A tryptophan, with its broad aromatic ring, sits on a strand near the C-terminal end of this target, mitochondrial division protein 1 from Pezizomycotina.

The target sequence, possibly a single domain: MRAVTSTLEGHTDGVRAVAFSPDGKLVASASDDSTVRLWEAETGAHRSTLEGHTDWVSAVAFSPDGKLVASASDDSTVRLWEAETGAHRSTLEGHTDWVSAVAFSPDGKLVASASRDSTVRLWEAETGAHRSTLEGHTDWVSAVAFSPDGKLAETGAHRSTLEGHTGRVSAVAFSPDGKLVQTNHVPLPSHIFVKDQWISIGQQRLIWLPPEYRPTCSAVNKQMVCLGHSSGRTSLFKLDVL

The starting 73-residue minibinder: MSKERTVDVEVPKNPTREQLIAAVLAKVDEEDRPEVERILREFPKEEPNPIYFLGGGLSMYWDGTTVTIIVNR

The predicted pose of the binder on its target:
Amino acid sequence: MRAVTSTLEGHTDGVRAVAFSPDGKLVASASDDSTVRLWEAETGAHRSTLEGHTDWVSAVAFSPDGKLVASASDDSTVRLWEAETGAHRSTLEGHTDWVSAVAFSPDGKLVASASRDSTVRLWEAETGAHRSTLEGHTDWVSAVAFSPDGKLAETGAHRSTLEGHTGRVSAVAFSPDGKLVQTNHVPLPSHIFVKDQWISIGQQRLIWLPPEYRPTCSAVNKQMVCLGHSSGRTSLFKLDVL
Amino acid sequence: MSKERTVDVEVPKNPTREQLIAAVLAKVDEEDRPEVERILREFPKEEPNPIYFLGGGLSMYWDGTTVTIIVNR
């Protein structure tokens, strides 16, 4: 077993979220320094800094075709960017409090955003146009996801209800059988995951992370692991476990 | 991109924590030694051996007789 590591330096404040592009070629990091940075996953090379947000960037996501990046910020906006060039595409305004989460629909046509204003908003990805506002939550909405067939959580009394968590939820996902799960509580069964200061696969612990290097956020794509740190560093591991 | 290099150090079979610390620190630049030593005193010692991330672009693996220090700086 081998691991190649890269340290991605440039952020001047904590990293709040990281994401891989669908093809695994890019990493996006969102930071309290109000920027998103794009990095090449294979080399760790910096590609671009996405500037425009005026407060902490709390979430980042790639569109399913990898052409767009969405970022959510405490400045109450979502921003859309072109992944290849880093060019700003649109600013999605309407939320009245911090935007905590963002996700693309599986067909790439919609963006969903969740906010401390107790709403989820849907936006057209291509135009940035506001589509709808989902109300009915009694508290902050801290996570949002689409089912594989493109439905936002609607059943079980409130499919858009992501309640039940008392802490910060960094992501929400659907299991392969279509059930809504919160990523901090349901690891992927046979793939690489980050839990309890370990990078693991199945029952095998692969890499121990000391307490002071415990990540604030993480992402996995195939055999690559990205960790965000409160220092502003991002760690990228490529694991050769086969 | 990172400049990965490895340094192999032989250790006794089933080394004590102190033997591992001594072997690793001998190959670590003096400025990194305090942090690396502190981490090495707390890592969970296991068999089979996972990779131990030591911070600062350093990690450690051993196969029972050889410690490999991985440097990515």

All structures and binding effects here are predicted by a model, not measured. Each step alters the reference, the best binder so far.

## Step 1: Glu4, Glu35 and Ile51

The starting binder has no reliable pose, so its contacts are unknown. What does p.Glu4Val/p.Glu35Phe/p.Ile51Asp do, across strand 1, helix 2 and strand 2? Computed binding goes down, and no single change can be blamed.

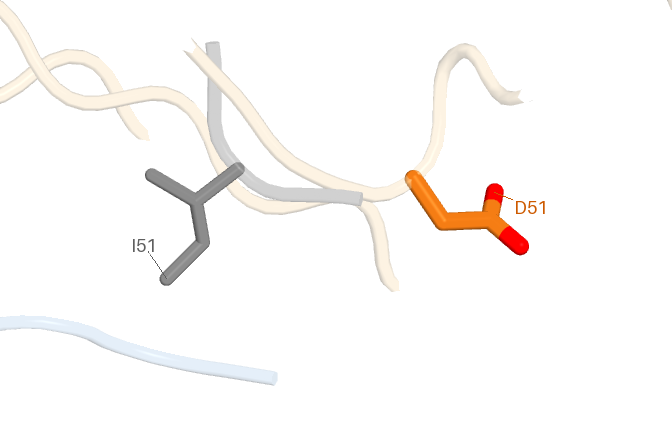
The p.Ile51Asp change, old binder overlaid on the new pose, with the old side chain gray, the new orange and no target residue (otherwise blue) near enough to draw. These views use one predicted model apiece and draw its polar contacts as dashes; some don't hold up in repeat predictions, and the text doesn't count them.

## Step 2: Gly64

Does p.Gly64Glu, adding a charge to a loop, help? No, computed binding goes down, with no contacts to explain why.

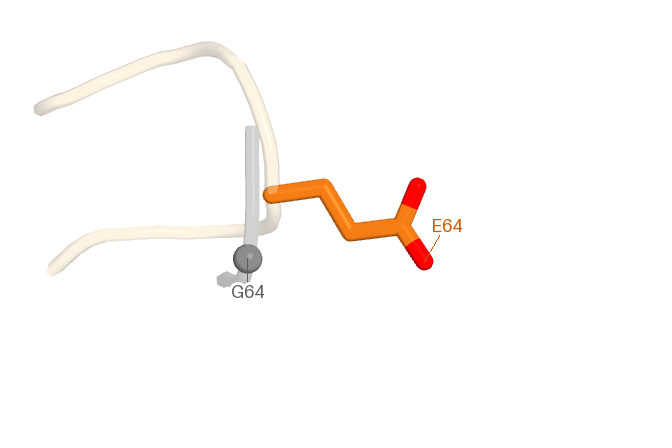
The p.Gly64Glu change, with no target residue near enough to draw.

## Step 3: Pro50

What if strand 2 trades a proline for a branched side chain, through p.Pro50Ile? Computed binding falls, and the pose remains uncertain.

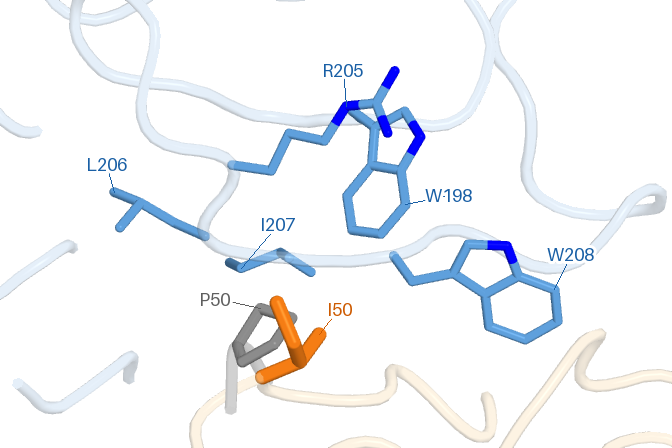
The p.Pro50Ile change with target Trp198 and Arg205 through Trp208.

## Step 4: Ile39, Ile51 and Asn72

How does p.Ile39Leu/p.Ile51Pro/p.Asn72Phe fare, spanning helix 2 and strands 2 and 4? It lowers computed binding. Proline may disturb strand 2, but its effect is not isolated.

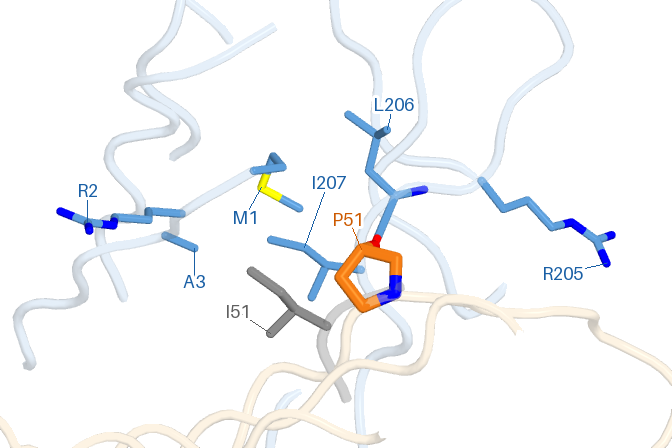
The p.Ile51Pro change with target Met1, Arg2, Leu206 and Ile207.

## Step 5: Glu46, Phe53 and Asn72

What follows from p.Glu46Asp/p.Phe53Pro/p.Asn72Glu, in a loop and strands 2 and 4? Computed binding goes down; without a dependable pose, the cause stays open.

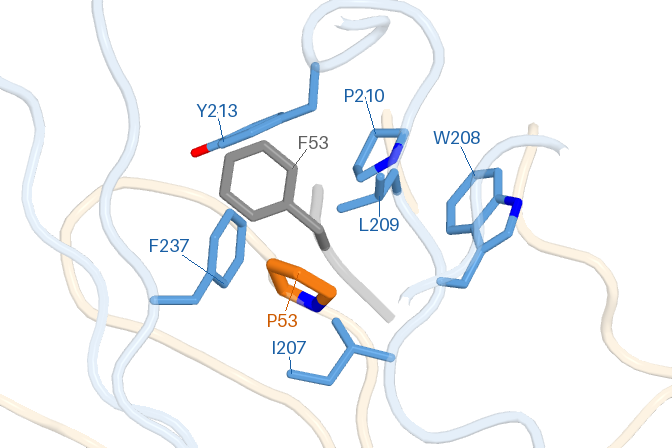
The p.Phe53Pro change with target Trp208, Tyr213 and Phe237.

## Step 6: Tyr52

Is strand 2 better served by the smaller side chain of p.Tyr52Ser? Computed binding drops, with no interface to interpret. The starting design remains the reference.

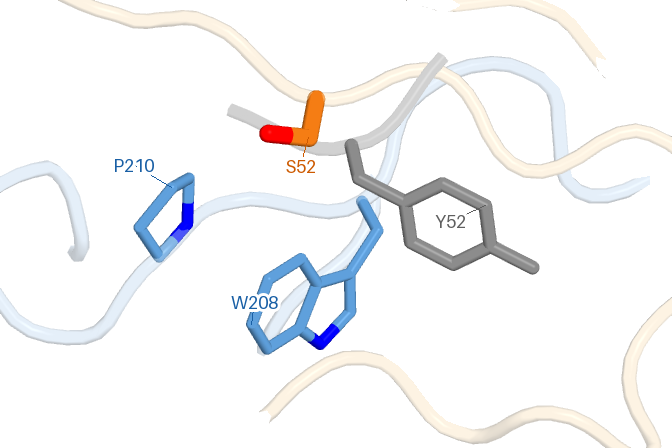
The p.Tyr52Ser change with target Trp208 and Pro210.

## Step 7: Leu58, Ser59 and Tyr61

What happens when strand 3 takes p.Leu58Ile/p.Ser59Val/p.Tyr61His? Computed binding goes up sharply, and this becomes the reference.

A credible pose emerges. Binder Val59 rests against target Thr5, which Ile58 only grazes. Binder His61 meets target Arg2 and Ala3, hydrogen-bonding to the latter's backbone. Valine and isoleucine favor strands and may steady this one, but the changes share the credit.

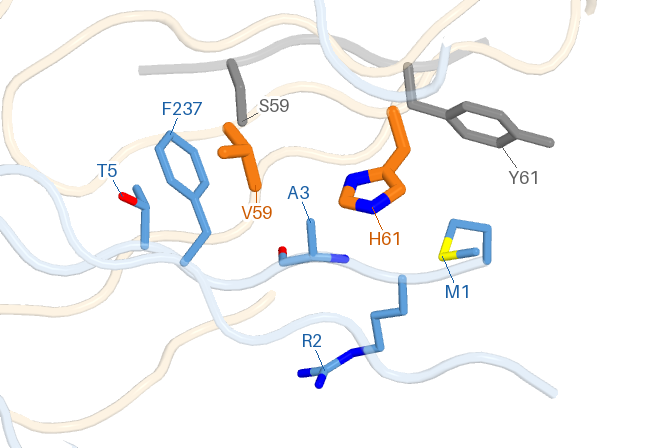
The p.Ser59Val/p.Tyr61His changes with target Arg2, Ala3 and Thr5.

## Step 8: Glu4

On strand 1, binder Glu4 forms a salt bridge with target Arg2 and touches target Val4. What does p.Glu4Leu bring? Computed binding goes up, and the change is kept. Leu4 gives up the bridge but still meets Val4, suggesting that a nonpolar partner for that valine is worth more than the charge pair.

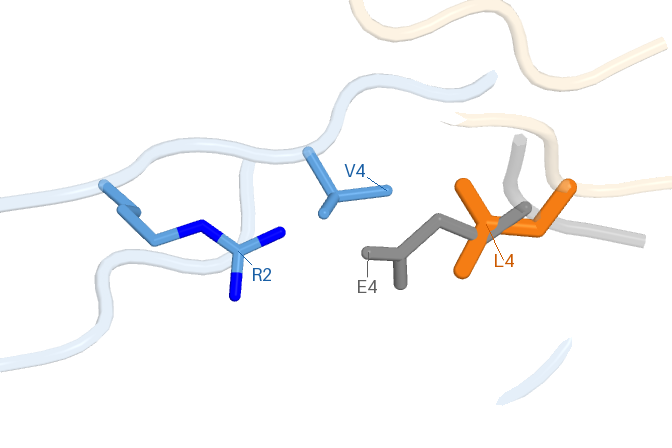
The p.Glu4Leu change with target Arg2 and Val4.

## Step 9: Phe53

Binder Phe53, on strand 2, nestles among target Thr5, Leu209, Pro210, Tyr213, Ser235 and Phe237, its backbone hydrogen-bonded to that of Trp208. Does p.Phe53Tyr suit this pocket? Computed binding goes down. Tyrosine gains a hydrogen bond to target Thr7, loses Ser235 and keeps the rest. Fitting a hydroxyl into this largely nonpolar space probably costs more than the bond repays.

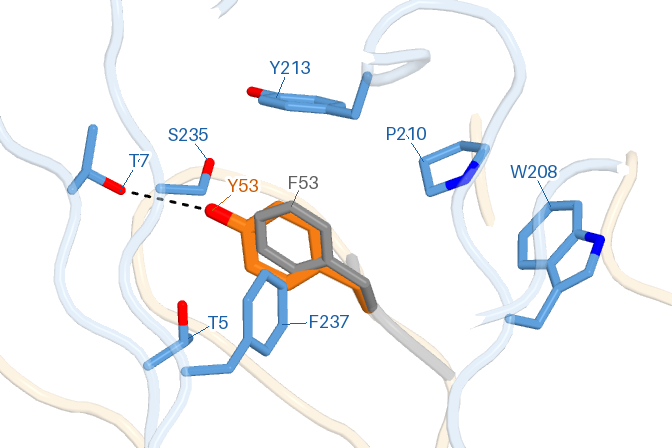
The p.Phe53Tyr change with target Thr7, Tyr213, Ser235 and Phe237.

## Step 10: Tyr52

Binder Tyr52 lies against target Trp208. What if p.Tyr52Phe removes its hydroxyl? Computed binding falls steeply. The ring still meets Trp208, but binder Ile39 loses that tryptophan and binder Glu46 loses target Trp198. The hydroxyl may help position neighboring parts of the binder.

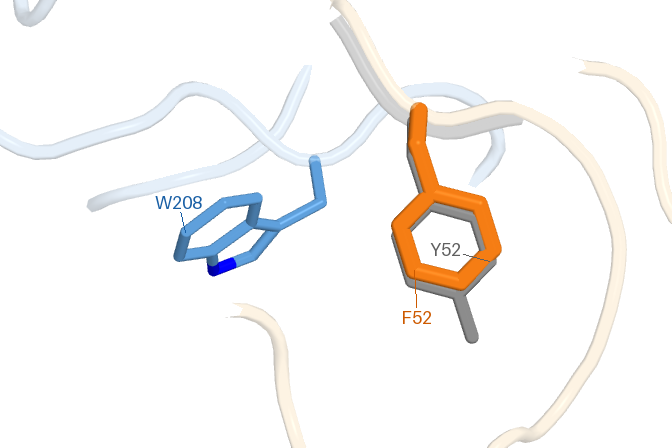
The p.Tyr52Phe change with target Trp208.

## Step 11: Ile58

On strand 3, binder Ile58 only brushes target Thr5. What does shortening it with p.Ile58Ala do? Computed binding goes far down. Alanine brushes Thr5 too, so the contacts offer no explanation; isoleucine may support the binder's own fold.

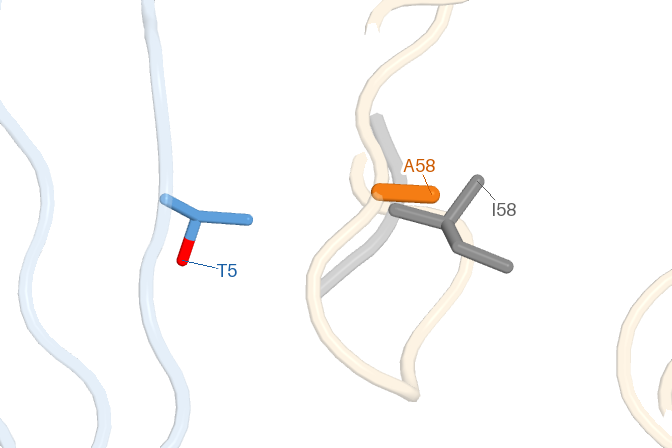
The p.Ile58Ala change with target Thr5.

## Step 12: His61

Binder His61 leans on target Arg2 and hydrogen-bonds to the backbone of target Ala3. How does p.His61Val compare? It sends computed binding sharply down. Valine merely skims target Met1, and binder Phe53 loses target Ser235. A short, nonpolar side chain apparently cannot reproduce histidine's fit.

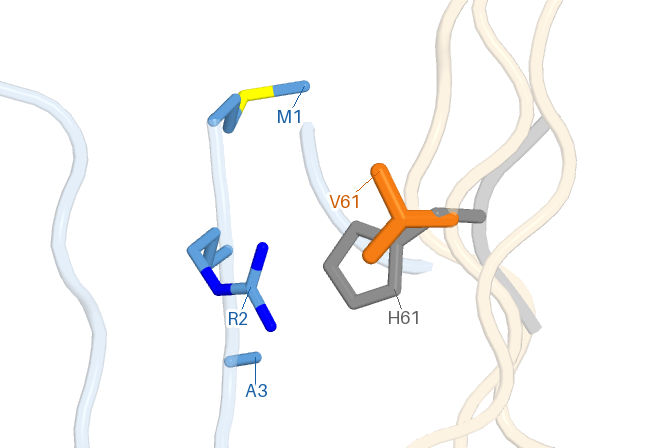
The p.His61Val change with target Met1, Arg2 and Ala3.

## Step 13: Pro50

Binder Pro50, on strand 2, touches target Trp198. What comes of p.Pro50Lys? Computed binding rises, making this the reference.

Lys50 keeps Trp198 and adds target Arg205, hydrogen-bonding to its backbone. Binder Glu47 gains a salt bridge with Arg205, and binder Ile51 now meets target Leu206. In exchange, binder Glu46 leaves Trp198, and binder Gly57 and His61 lose their hydrogen bonds to target Thr7 and Ala3. Unlike proline, lysine can donate hydrogen bonds, which may seat the strand better. Isoleucine here lowered computed binding in the starting design, so the side chain or its context probably matters too.

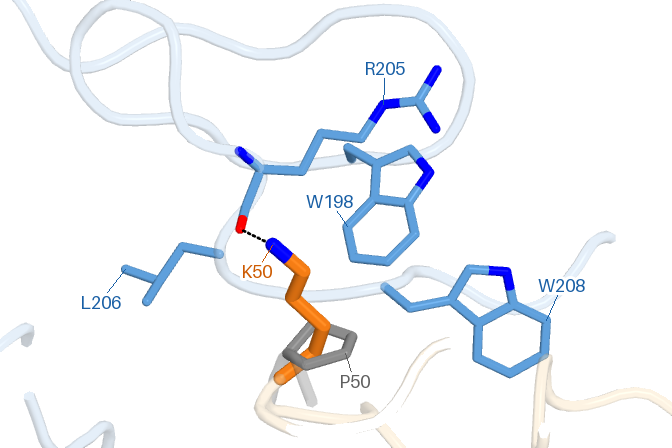
The p.Pro50Lys change with target Trp198, Arg205 and Leu206.

## Step 14: Tyr52

Binder Tyr52 still rests on target Trp208. Does the small polar amide of p.Tyr52Asn suit the position? Computed binding goes down heavily, and no reliable pose remains. Together with the serine and phenylalanine results, this suggests that ring and hydroxyl both matter.

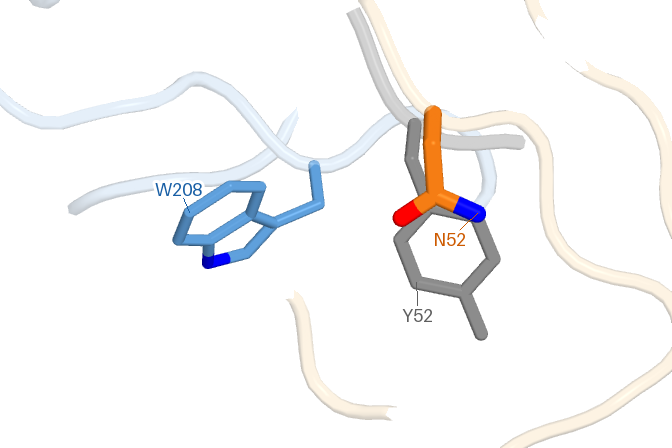
The p.Tyr52Asn change with target Trp208.

## Step 15: Pro44

From a loop, binder Pro44 contacts target Trp208. What does the flexible nonpolar side chain of p.Pro44Leu offer? Computed binding drops sharply, and the pose becomes uncertain. Proline's rigidity may hold the loop against the tryptophan.

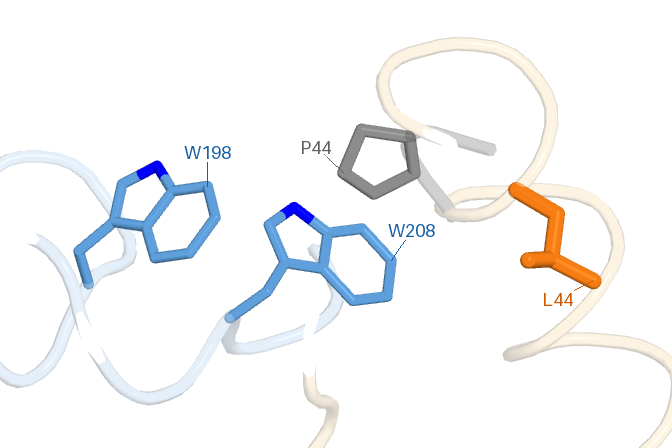
The p.Pro44Leu variant overlaid on the reference pose, with target Trp198 and Trp208.

## Step 16: Ile51, Gly57 and His61

Binder Ile51 touches target Met1, Arg2, Leu206 and Ile207, and pairs backbone to backbone with Leu206 and Trp208. In a loop, binder Gly57 grazes target Thr5 and Thr7, while binder His61 meets target Arg2. What does p.Ile51Pro/p.Gly57Ile/p.His61Arg do?

Computed binding goes far down, leaving no trustworthy pose. Proline lacks the amide hydrogen that strand pairing needs, a plausible cause, though the other changes may contribute.

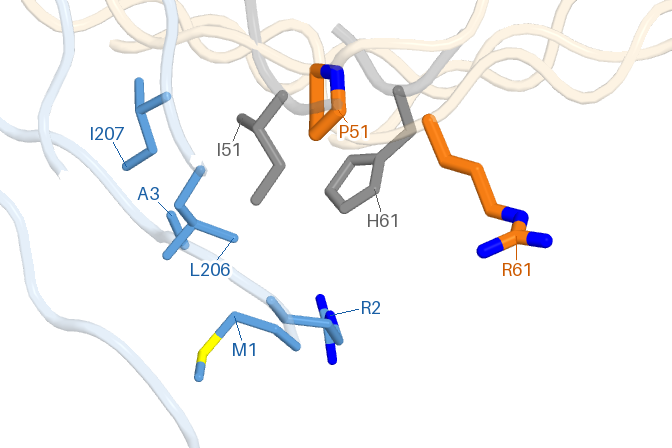
The p.Ile51Pro/p.His61Arg changes overlaid on the reference pose, with target Arg2, Leu206 and Ile207.

## Step 17: Pro44

Binder Pro44 sits against target Trp208. What if p.Pro44Trp puts an aromatic ring there? Computed binding falls steeply, and the binder can no longer be placed reliably. As with leucine, nonpolar bulk seems a poor substitute for proline's shape.

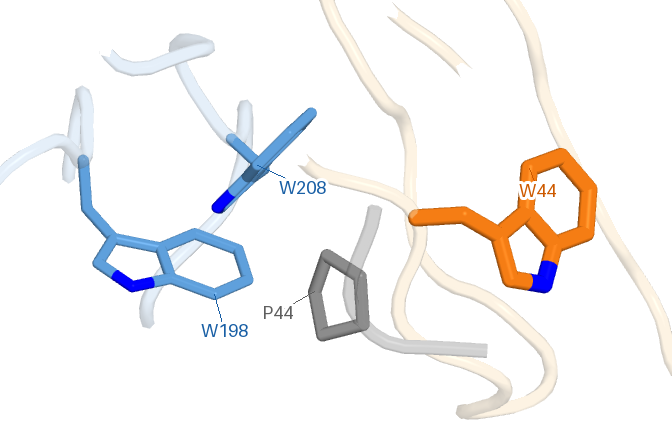
The p.Pro44Trp variant overlaid on the reference pose, with target Trp198 and Trp208.

## What the target wants

The best design comes from step 13 and carries p.Glu4Leu/p.Pro50Lys/p.Leu58Ile/p.Ser59Val/p.Tyr61His. Its computed binding is far above the start's, and its interface is confidently predicted.

Its sequence: MSKLRTVDVEVPKNPTREQLIAAVLAKVDEEDRPEVERILREFPKEEPNKIYFLGGGIVMHWDGTTVTIIVNR

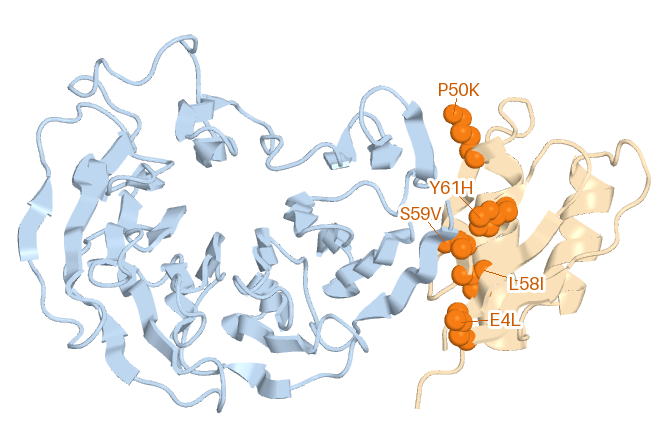
The whole complex, target pale blue and binder pale orange, with side chains that differ from the start as orange spheres.

The predictions favor a binder strand that pairs with the backbone of target Leu206 and Trp208 through Ile51 and Phe53, with phenylalanine filling the neighboring pocket and Lys50 reaching target Trp198 and Arg205. Binder Ile39, Phe43, Pro44 and Tyr52 surround Trp208, and the proline and tyrosine outperform every replacement tried.

Along the target's N-terminal strand, the model prefers nonpolar Leu4, branched Ile58 and Val59, and histidine at binder position 61. Binder Glu35, Arg38 and Glu47 add salt bridges to target Arg233, Glu212 and Arg205, though none is tested alone.

The predictions argue against proline in the pairing strand, a hydroxyl on binder Phe53, bulk at 44 and smaller side chains at 52, 58 or 61, even where direct contact with the target looks minor.